# Reading the interface between an antibody Fv and an ArsR/SmtB family regulator

The starting design was an antibody Fv modelled against a metalloregulator ArsR/SmtB family transcription factor from Streptomyces.

Target sequence: MDAQQTRAAVAVLKALADPTRFTVLWELGRGERPVGELAELAGVQVAAVSQHLARLRSAGLVVSRREGTRIYYRAAGDHVRALLEDAFLVAGAVADSPGARRRPGPDA

Starting design: VH: QVQLVQSGAEVKKPGASVKVSCKAFGYTFTSYIIHWVRQAPGQGLEWVGWIAPKYGYARYAQKFQGRVTMTRDTSISTAYMELSRLRSDDTAVYYCARSESLVLPPGLDYWGQGTMVTVSS VL: DIQMTQSPSSVSASVGDRVTIACQASQSIYDYLNWYQQRPGKAPQLLIYKASTLQSGVPSRFSGSGSGTDFTLTINSLQPEDFATYYCQQEDTLSFTFGGGTKLEIK

Structure prediction before any mutation:
Amino acid sequence: MDAQQTRAAVAVLKALADPTRFTVLWELGRGERPVGELAELAGVQVAAVSQHLARLRSAGLVVSRREGTRIYYRAAGDHVRALLEDAFLVAGAVADSPGARRRPGPDA
Amino acid sequence: QVQLVQSGAEVKKPGASVKVSCKAFGYTFTSYIIHWVRQAPGQGLEWVGWIAPKYGYARYAQKFQGRVTMTRDTSISTAYMELSRLRSDDTAVYYCARSESLVLPPGLDYWGQGTMVTVSS
Amino acid sequence: DIQMTQSPSSVSASVGDRVTIACQASQSIYDYLNWYQQRPGKAPQLLIYKASTLQSGVPSRFSGSGSGTDFTLTINSLQPEDFATYYCQQEDTLSFTFGGGTKLEIK
């Protein structure tokens, strides 16, 4: 795997490394939504979700369309939905493993 | 073509455990989520939990947390539900059913035939 | 958890009637609602998913509508095979909740 492929993979992971962005993208994997609905689903202001959507779009994870004065977003494809589902399931499996519990550091 | 075939009826005493199996046919077992849903006689449907066979990760309804364990054997395309410390109010038909995914589920599209579990002293 | 309330709990109707069954969610579930039919002694069968999309093989006399908190299943021109119990169900990645059911009986 060359350095460009590594940077691209890391950029996708960095775009998901936020609870709000993960939540927004999860809901977009379920179907196309206008920005106002995504703000309600994520429990944040419209301006905040718009910034998160811009980051997701820059990473190639969402696409948008305009219908009149409204902008609708959707996940870029089934591969995005599959990634989110795997991330959720892997996180669950890791939390259930014996090695998931961490000992306190040597100082406190 | 898609079929979920469950193990046979069980009669158990209070305090015992039961393990119900659900064998999948006609599709890629690890690509779908398996749910367990129960129905007490004359009552409605109650969701027990799901397992993702690909990872062996399961989630349970809060009511069953601590008493239910869902597992699978991917080599024989079979899911299992084990319910422990049985009580008389655990008497029900237990169904397995599948969904396509957690993110985009089109509902529970195929169901097993059901397994009657009777808990009596 | 999201509570699902179905009404009525039972309804009597005749062949050929138009029947509606209501389902209410305790909070907005957008269009994440499914409908199931259960005939006596049988496993449930998926009728409708995502509020209004008919499952393959389901007759067109069945339709679903609604979004948010209020949903309706409609059966146009009731047939003898439609006498069953109907359940709504909300979809959530962490938990799933069924309505209490509506028993449709022949008058």

All structures and binding effects described here were computed, and none was measured. Binder residues carry H: for the heavy chain or L: for the light chain, while target residues have no prefix. Numbering is sequential along each chain, not by an antibody scheme.

The Fv sat on a mostly helical surface. CDR-H2 covered Phe88, Leu89 and Val90, with H:Lys54 and H:Tyr55 making polar contacts to Asp86. In CDR-H3, H:Leu102, H:Val103 and H:Leu104 lay across a patch including Trp26, Arg30, Arg81 and Glu85. The light chain reached Glu27, Arg30, Arg33, Glu37 and Leu41, and also touched Trp26 and Phe88.

## 1. H:Y57D

The H:Y57D mutant ranked far worse than the starting design, which remained the running best. H:Tyr57, in CDR-H2, had rested against Gly92 and Asp96. Aspartate replaced that broad ring with a short, charged group that Asp96 might repel, but the mutant could not be placed reliably on the target, so the cause stayed uncertain.

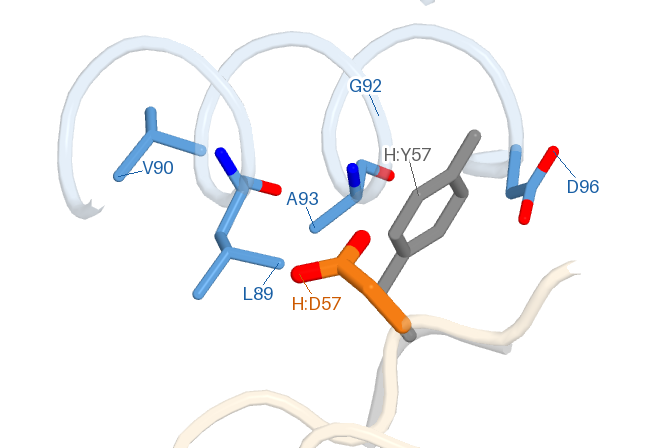
H:Y57D is overlaid on the earlier pose near Leu89, Gly92 and Asp96, with the old side chain gray, the new one orange and target residues blue. Dashes in these pictures mark polar contacts in a single prediction; some don't hold up in repeat predictions, and the text doesn't count them.

## 2. L:Y30F

With L:Y30F, computed binding was essentially unchanged, and the mutant was not kept. Phenylalanine at this CDR-L1 position met Glu37 and Leu41 just as tyrosine had, suggesting that the hydroxyl contributed little.

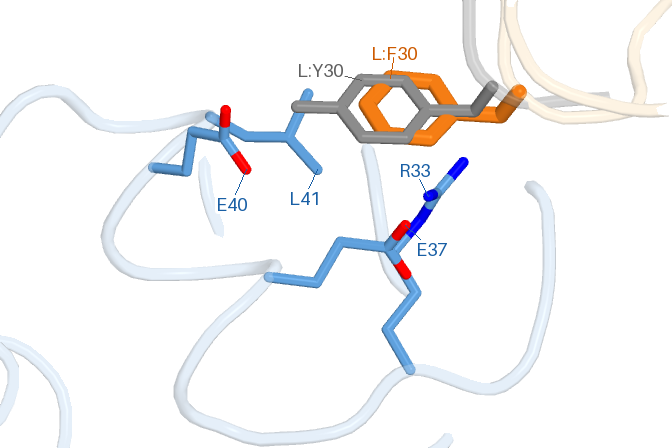
L:Y30F is shown beside Glu37, Glu40 and Leu41.

## 3. H:L104S

H:L104S scored above the starting design and became the running best. The CDR-H3 leucine had leaned on Arg30 and Arg81, whereas serine only grazed Gly29 and Arg30. H:Leu102 also lost its contact with Trp26. Reduced packing does not explain a gain, though a small polar residue may suit these charged surroundings better than leucine.

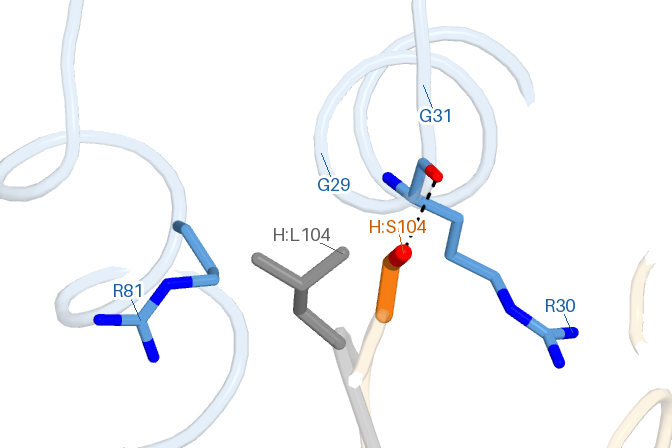
H:L104S is shown with Gly29, Arg30 and Arg81.

## 4. H:V103I + L:Y30F + L:D92H

The calculation favored H:V103I + L:Y30F + L:D92H, and all three changes were carried forward. H:Ile103 kept valine's contacts with Trp26, Gly29, Arg30 and Arg81, extended to Leu84 and Glu85, and made a backbone hydrogen bond to Arg30. L:Phe30 lay against Glu40 and Leu41. In CDR-L3, L:His92 gave up aspartate's salt bridge to Arg30 but retained the backbone hydrogen bond.

Fuller packing by isoleucine's extra carbon is a plausible reason, but the changes arrived together and none can take the credit alone.

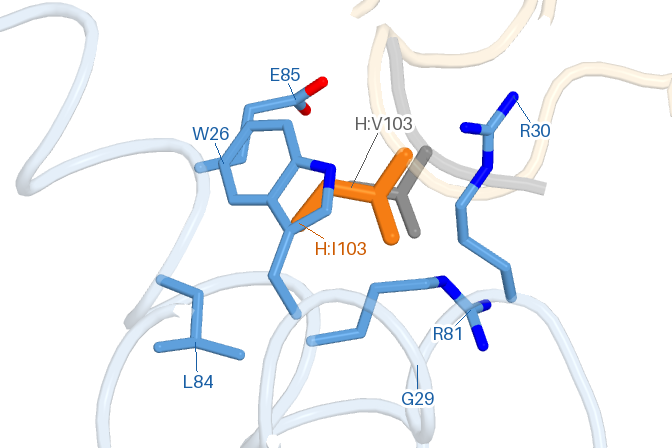
H:V103I is shown among Trp26, Arg30, Arg81, Leu84 and Glu85.

## 5. H:I103W

Computed binding went down with H:I103W, so isoleucine stayed. Tryptophan touched the same target residues, but the backbone hydrogen bond to Arg30 disappeared. The bulky indole may have pushed the loop out of position for that bond.

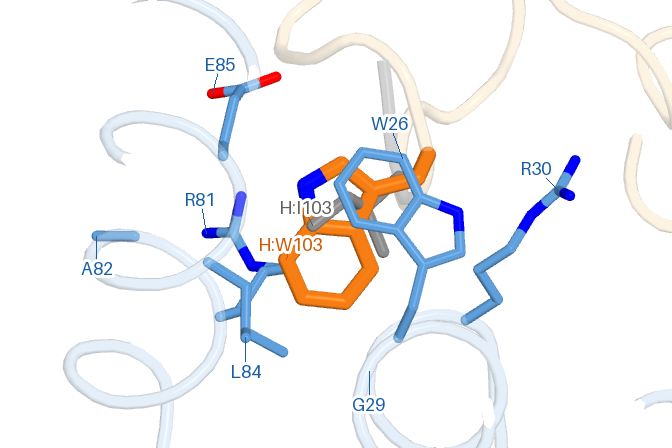
H:I103W is shown with Trp26, Arg30, Arg81 and Leu84.

## 6. H:S101T + H:L102K + H:I103V

H:S101T + H:L102K + H:I103V scored far below the running best and was dropped. In this stretch of CDR-H3, H:Ser101 had only brushed Glu85, H:Leu102 had nestled against Trp26, Phe88 and Leu89, and H:Ile103 had reached Leu84. No dependable pose emerged for the mutant. Placing a charged lysine among nonpolar side chains is the likeliest problem, although that change was not tested separately.

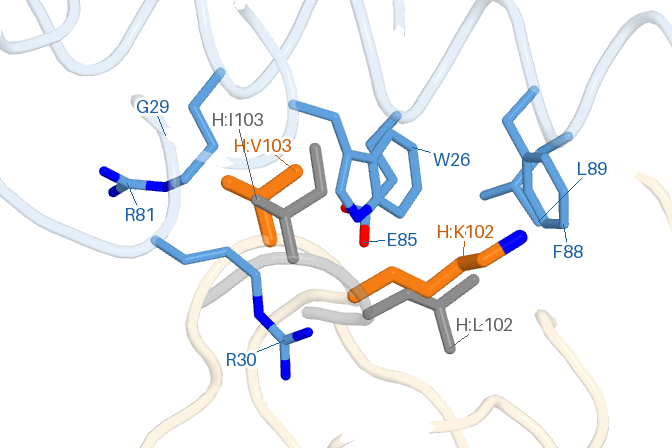
H:L102K and H:I103V are overlaid on the earlier pose near Trp26, Arg81, Phe88 and Leu89.

## 7. H:Y55S + H:S101R

The pair H:Y55S + H:S101R was computed to be unfavorable and was set aside. H:Tyr55 had hydrogen-bonded to Asp86 and covered Asp86, Leu89 and Val90, while serine hardly reached Leu89. H:Arg101 gained a salt bridge to Asp78 and contact with Glu85, but came close to the similarly charged Arg81. Elsewhere, L:Lys50 lost its hydrogen bond to the Arg30 backbone. The new salt bridge apparently could not offset the losses.

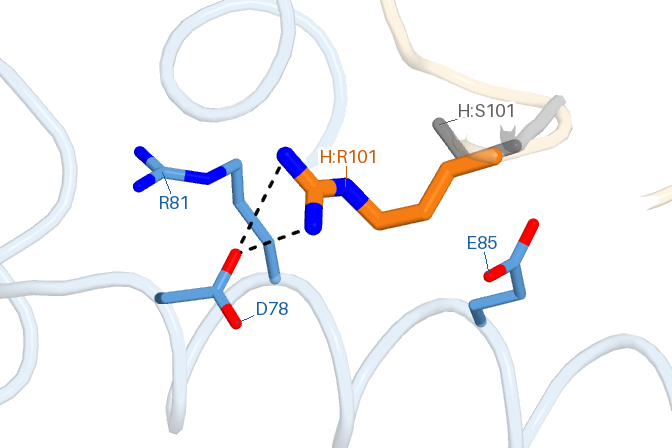
H:S101R is shown with Asp78, Arg81 and Glu85.

## 8. H:I103R

H:I103R ranked worse, leaving the running best in place. Arginine still touched Trp26 and Arg30, but lost Gly29, Arg81, Leu84, Glu85 and the backbone hydrogen bond. A long, positive side chain probably fits poorly between two target arginines, where compact isoleucine could use their aliphatic stems.

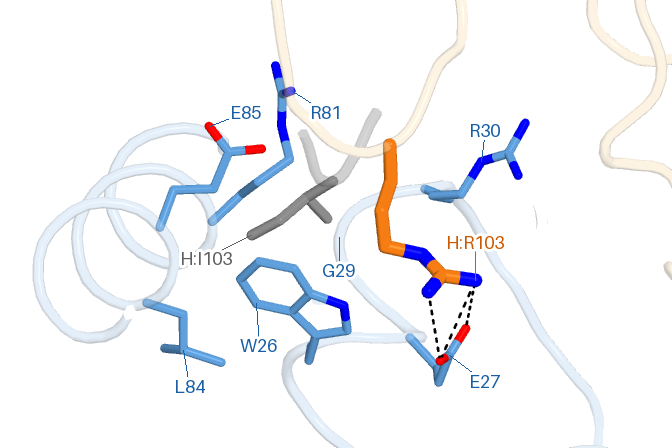
H:I103R is shown near Trp26, Arg30, Arg81 and Glu85.

## 9. H:L102F

H:L102F was disfavored by the calculation and was not adopted. Phenylalanine kept Trp26, Phe88 and the backbone hydrogen bond to Glu85, and added one to Arg30, but it no longer met Leu89. Both residues are hydrophobic, so the difference may lie in shape, with a flat ring fitting less well than branched leucine.

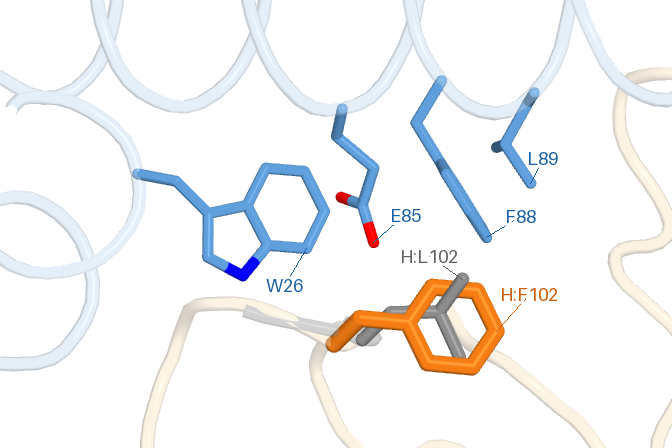
H:L102F is shown against Trp26, Glu85, Phe88 and Leu89.

## 10. H:S101I + L:H92D

Combining H:S101I + L:H92D sent computed binding down, and neither change was kept. H:Ile101 added packing against Arg81 and Glu85. The restored L:Asp92, however, made no stable target contact, whereas histidine had bonded to Arg30 through its backbone. H:Leu102 also lost Leu89, and L:Lys50 lost its bond to Arg30. Weaker engagement of Arg30 may have mattered, but either change could have been responsible.

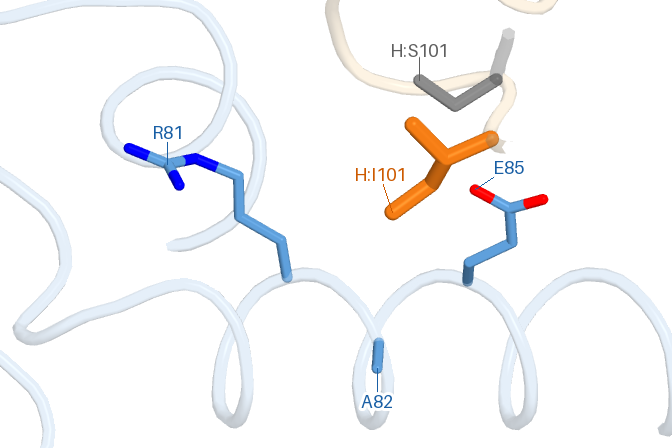
H:S101I is shown beside Arg81, Ala82 and Glu85.

## 11. H:Y57T

H:Y57T scored about level with the running best and was not retained. Threonine lost tyrosine's contact with Asp96 but kept Gly92, and it both touched Leu89 and hydrogen-bonded to its backbone. The aromatic ring therefore appeared replaceable by a smaller residue that found its own contacts.

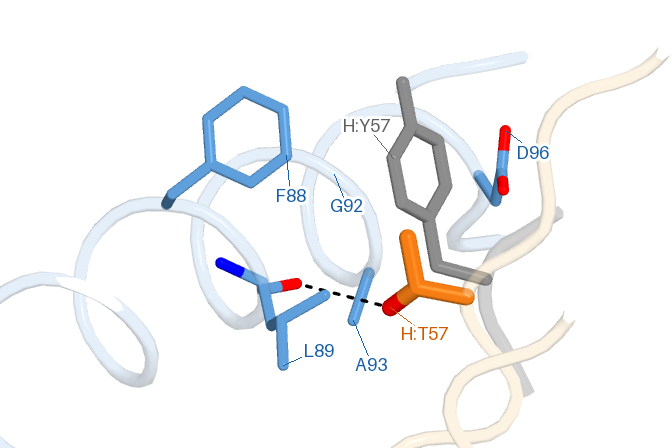
H:Y57T is shown with Leu89, Gly92 and Asp96.

## 12. H:S101R

On its own, H:S101R made no appreciable difference to the ranking, and serine stayed. Arginine again formed a salt bridge with Asp78, and it lay along Ala82 and Glu85, while H:Leu102 lost Leu89. An exposed salt bridge often gains little because both partners must shed water. This result also points to H:Y55S as the probable liability in mutant 7.

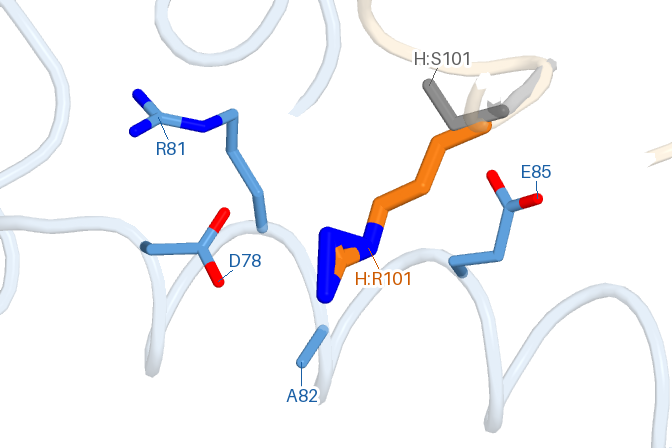
H:S101R is shown near Asp78, Arg81, Ala82 and Glu85.

## 13. H:Y57D + H:S99Q

Computed binding went up with H:Y57D + H:S99Q, which became the running best. H:Asp57 exchanged tyrosine's contacts for packing against Leu89 and a hydrogen bond to the Ala93 backbone. H:Gln99 in CDR-H3, like the serine before it, had no lasting target contact, and H:Tyr55 lost its hydrogen bond to Asp86.

H:Y57D alone had ranked far worse in the starting design, so its effect seemed to depend on context. Glutamine might have altered the loops, or the changes adopted earlier might have helped, but the contacts did not settle this.

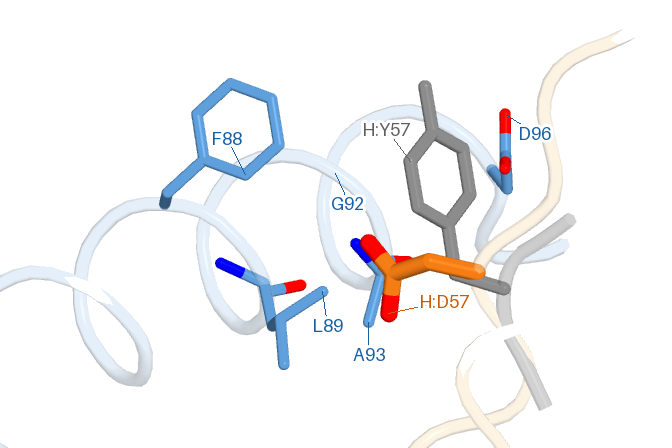
H:Y57D is shown with Leu89, Gly92, Ala93 and Asp96.

## 14. H:I33V

The H:I33V mutant ranked about the same as the running best and was left behind. Both isoleucine and valine at this CDR-H1 position only skimmed Glu85, consistent with a peripheral site where one carbon matters little.

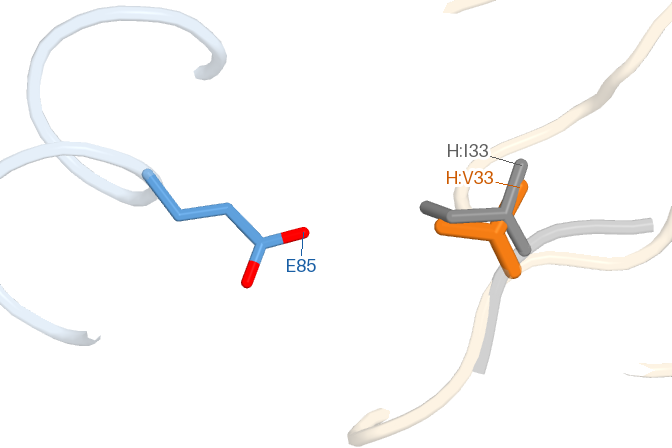
H:I33V is shown beside Glu85.

## 15. L:K50D

The calculation strongly disfavored L:K50D, so lysine was retained. This CDR-L2 lysine had donated a hydrogen bond to the Arg30 backbone despite lying near positive Arg33. Charge alone would suggest aspartate as a better neighbor, yet it made no persistent contact with the target. It was probably too short to reach, and a carboxylate cannot replace lysine as a hydrogen-bond donor.

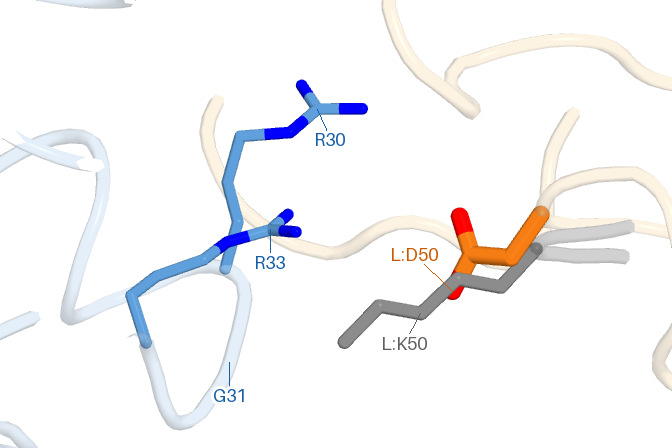
L:K50D is shown with Arg30, Gly31 and Arg33.

## 16. H:D57L

H:D57L left computed binding roughly where it was, and aspartate stayed. Leucine touched Leu89 and Gly92 without the hydrogen bond to Ala93, while H:Arg59 gained a salt bridge to Asp96. These effects may have balanced, again suggesting that several chemistries could serve here.

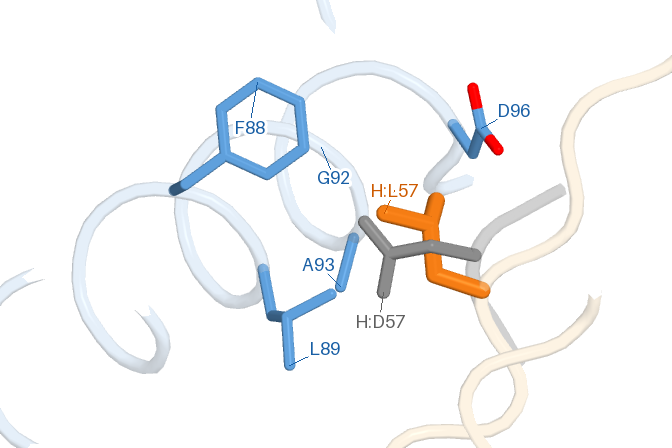
H:D57L is shown near Leu89, Gly92, Ala93 and Asp96.

## 17. H:P106R

H:P106R ranked better and took over as the running best. Neither proline nor arginine at this CDR-H3 position contacted the target consistently. Elsewhere, H:Pro105 settled against Arg30 and H:Tyr55 regained its bond to Asp86, while H:Leu102 lost Leu89 and H:Ile103 lost Glu85. The benefit was presumably indirect, perhaps because removing proline's backbone constraint let the loop adjust.

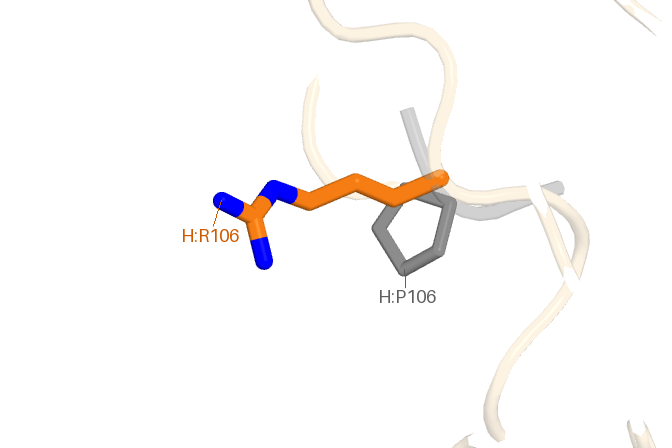
H:P106R is shown with no target residue close enough to draw.

## 18. H:K54E + H:Y55W + H:L102I

H:K54E + H:Y55W + H:L102I scored far below the running best and was discarded. H:Glu54 replaced the salt bridge to Asp86 with a close pair of negative charges. H:Trp55 preserved the hydrogen bond to Asp86 and the contacts with Leu89 and Val90. H:Ile102 kept leucine's contacts and added packing against Glu85 and Leu89. The charge reversal is thus the most plausible cause, though it was not isolated.

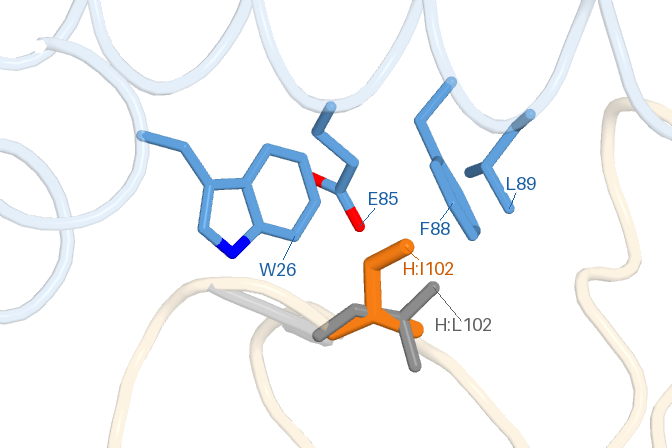
H:L102I is shown among Trp26, Glu85, Phe88 and Leu89.

## The resulting design

Mutant 17 was the overall best. It carried H:Y57D + H:S99Q + H:V103I + H:L104S + H:P106R + L:Y30F + L:D92H, ranked far better than the start, and had a confidently predicted interface.

Final design: VH: QVQLVQSGAEVKKPGASVKVSCKAFGYTFTSYIIHWVRQAPGQGLEWVGWIAPKYGDARYAQKFQGRVTMTRDTSISTAYMELSRLRSDDTAVYYCARQESLISPRGLDYWGQGTMVTVSS VL: DIQMTQSPSSVSASVGDRVTIACQASQSIFDYLNWYQQRPGKAPQLLIYKASTLQSGVPSRFSGSGSGTDFTLTINSLQPEDFATYYCQQEHTLSFTFGGGTKLEIK

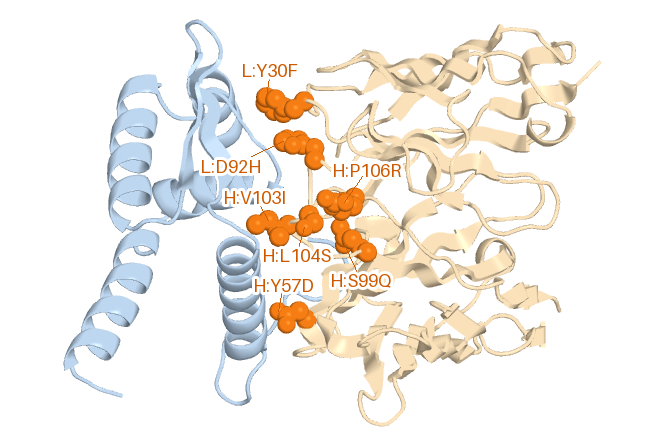
The final complex is shown with the target pale blue, the binder pale orange and side chains that differ from the start as orange spheres.

## What the target wants from a binder

At the center of the interface, the predictions favor medium-sized aliphatic side chains: H:Leu102 against Trp26 and Phe88, and H:Ile103 against Trp26, Gly29, Arg81 and Leu84, with backbone hydrogen bonds to Glu85 and Arg30 respectively. Nearby, they prefer serine to leucine at H:104 and arginine to proline at H:106, the latter without any stable target contact.

Around Asp86, they appear to favor a positive residue at H:54 and a hydrogen-bonding aromatic at H:55 that also covers Leu89 and Val90, although both inferences come from combined changes. On the light chain, they favor keeping L:Lys50. The best model also engaged Arg30 through L:Tyr32 and the backbones of L:Glu91 and L:His92, and Arg33 through L:Asp31 and L:Tyr32.

There was room for variation at L:30, H:33 and H:101, and at H:57 depending on context. The predictions argue against aromatic or positively charged replacements at H:102 and H:103, a small residue at H:55, and acidic residues at L:50 or, probably, H:54.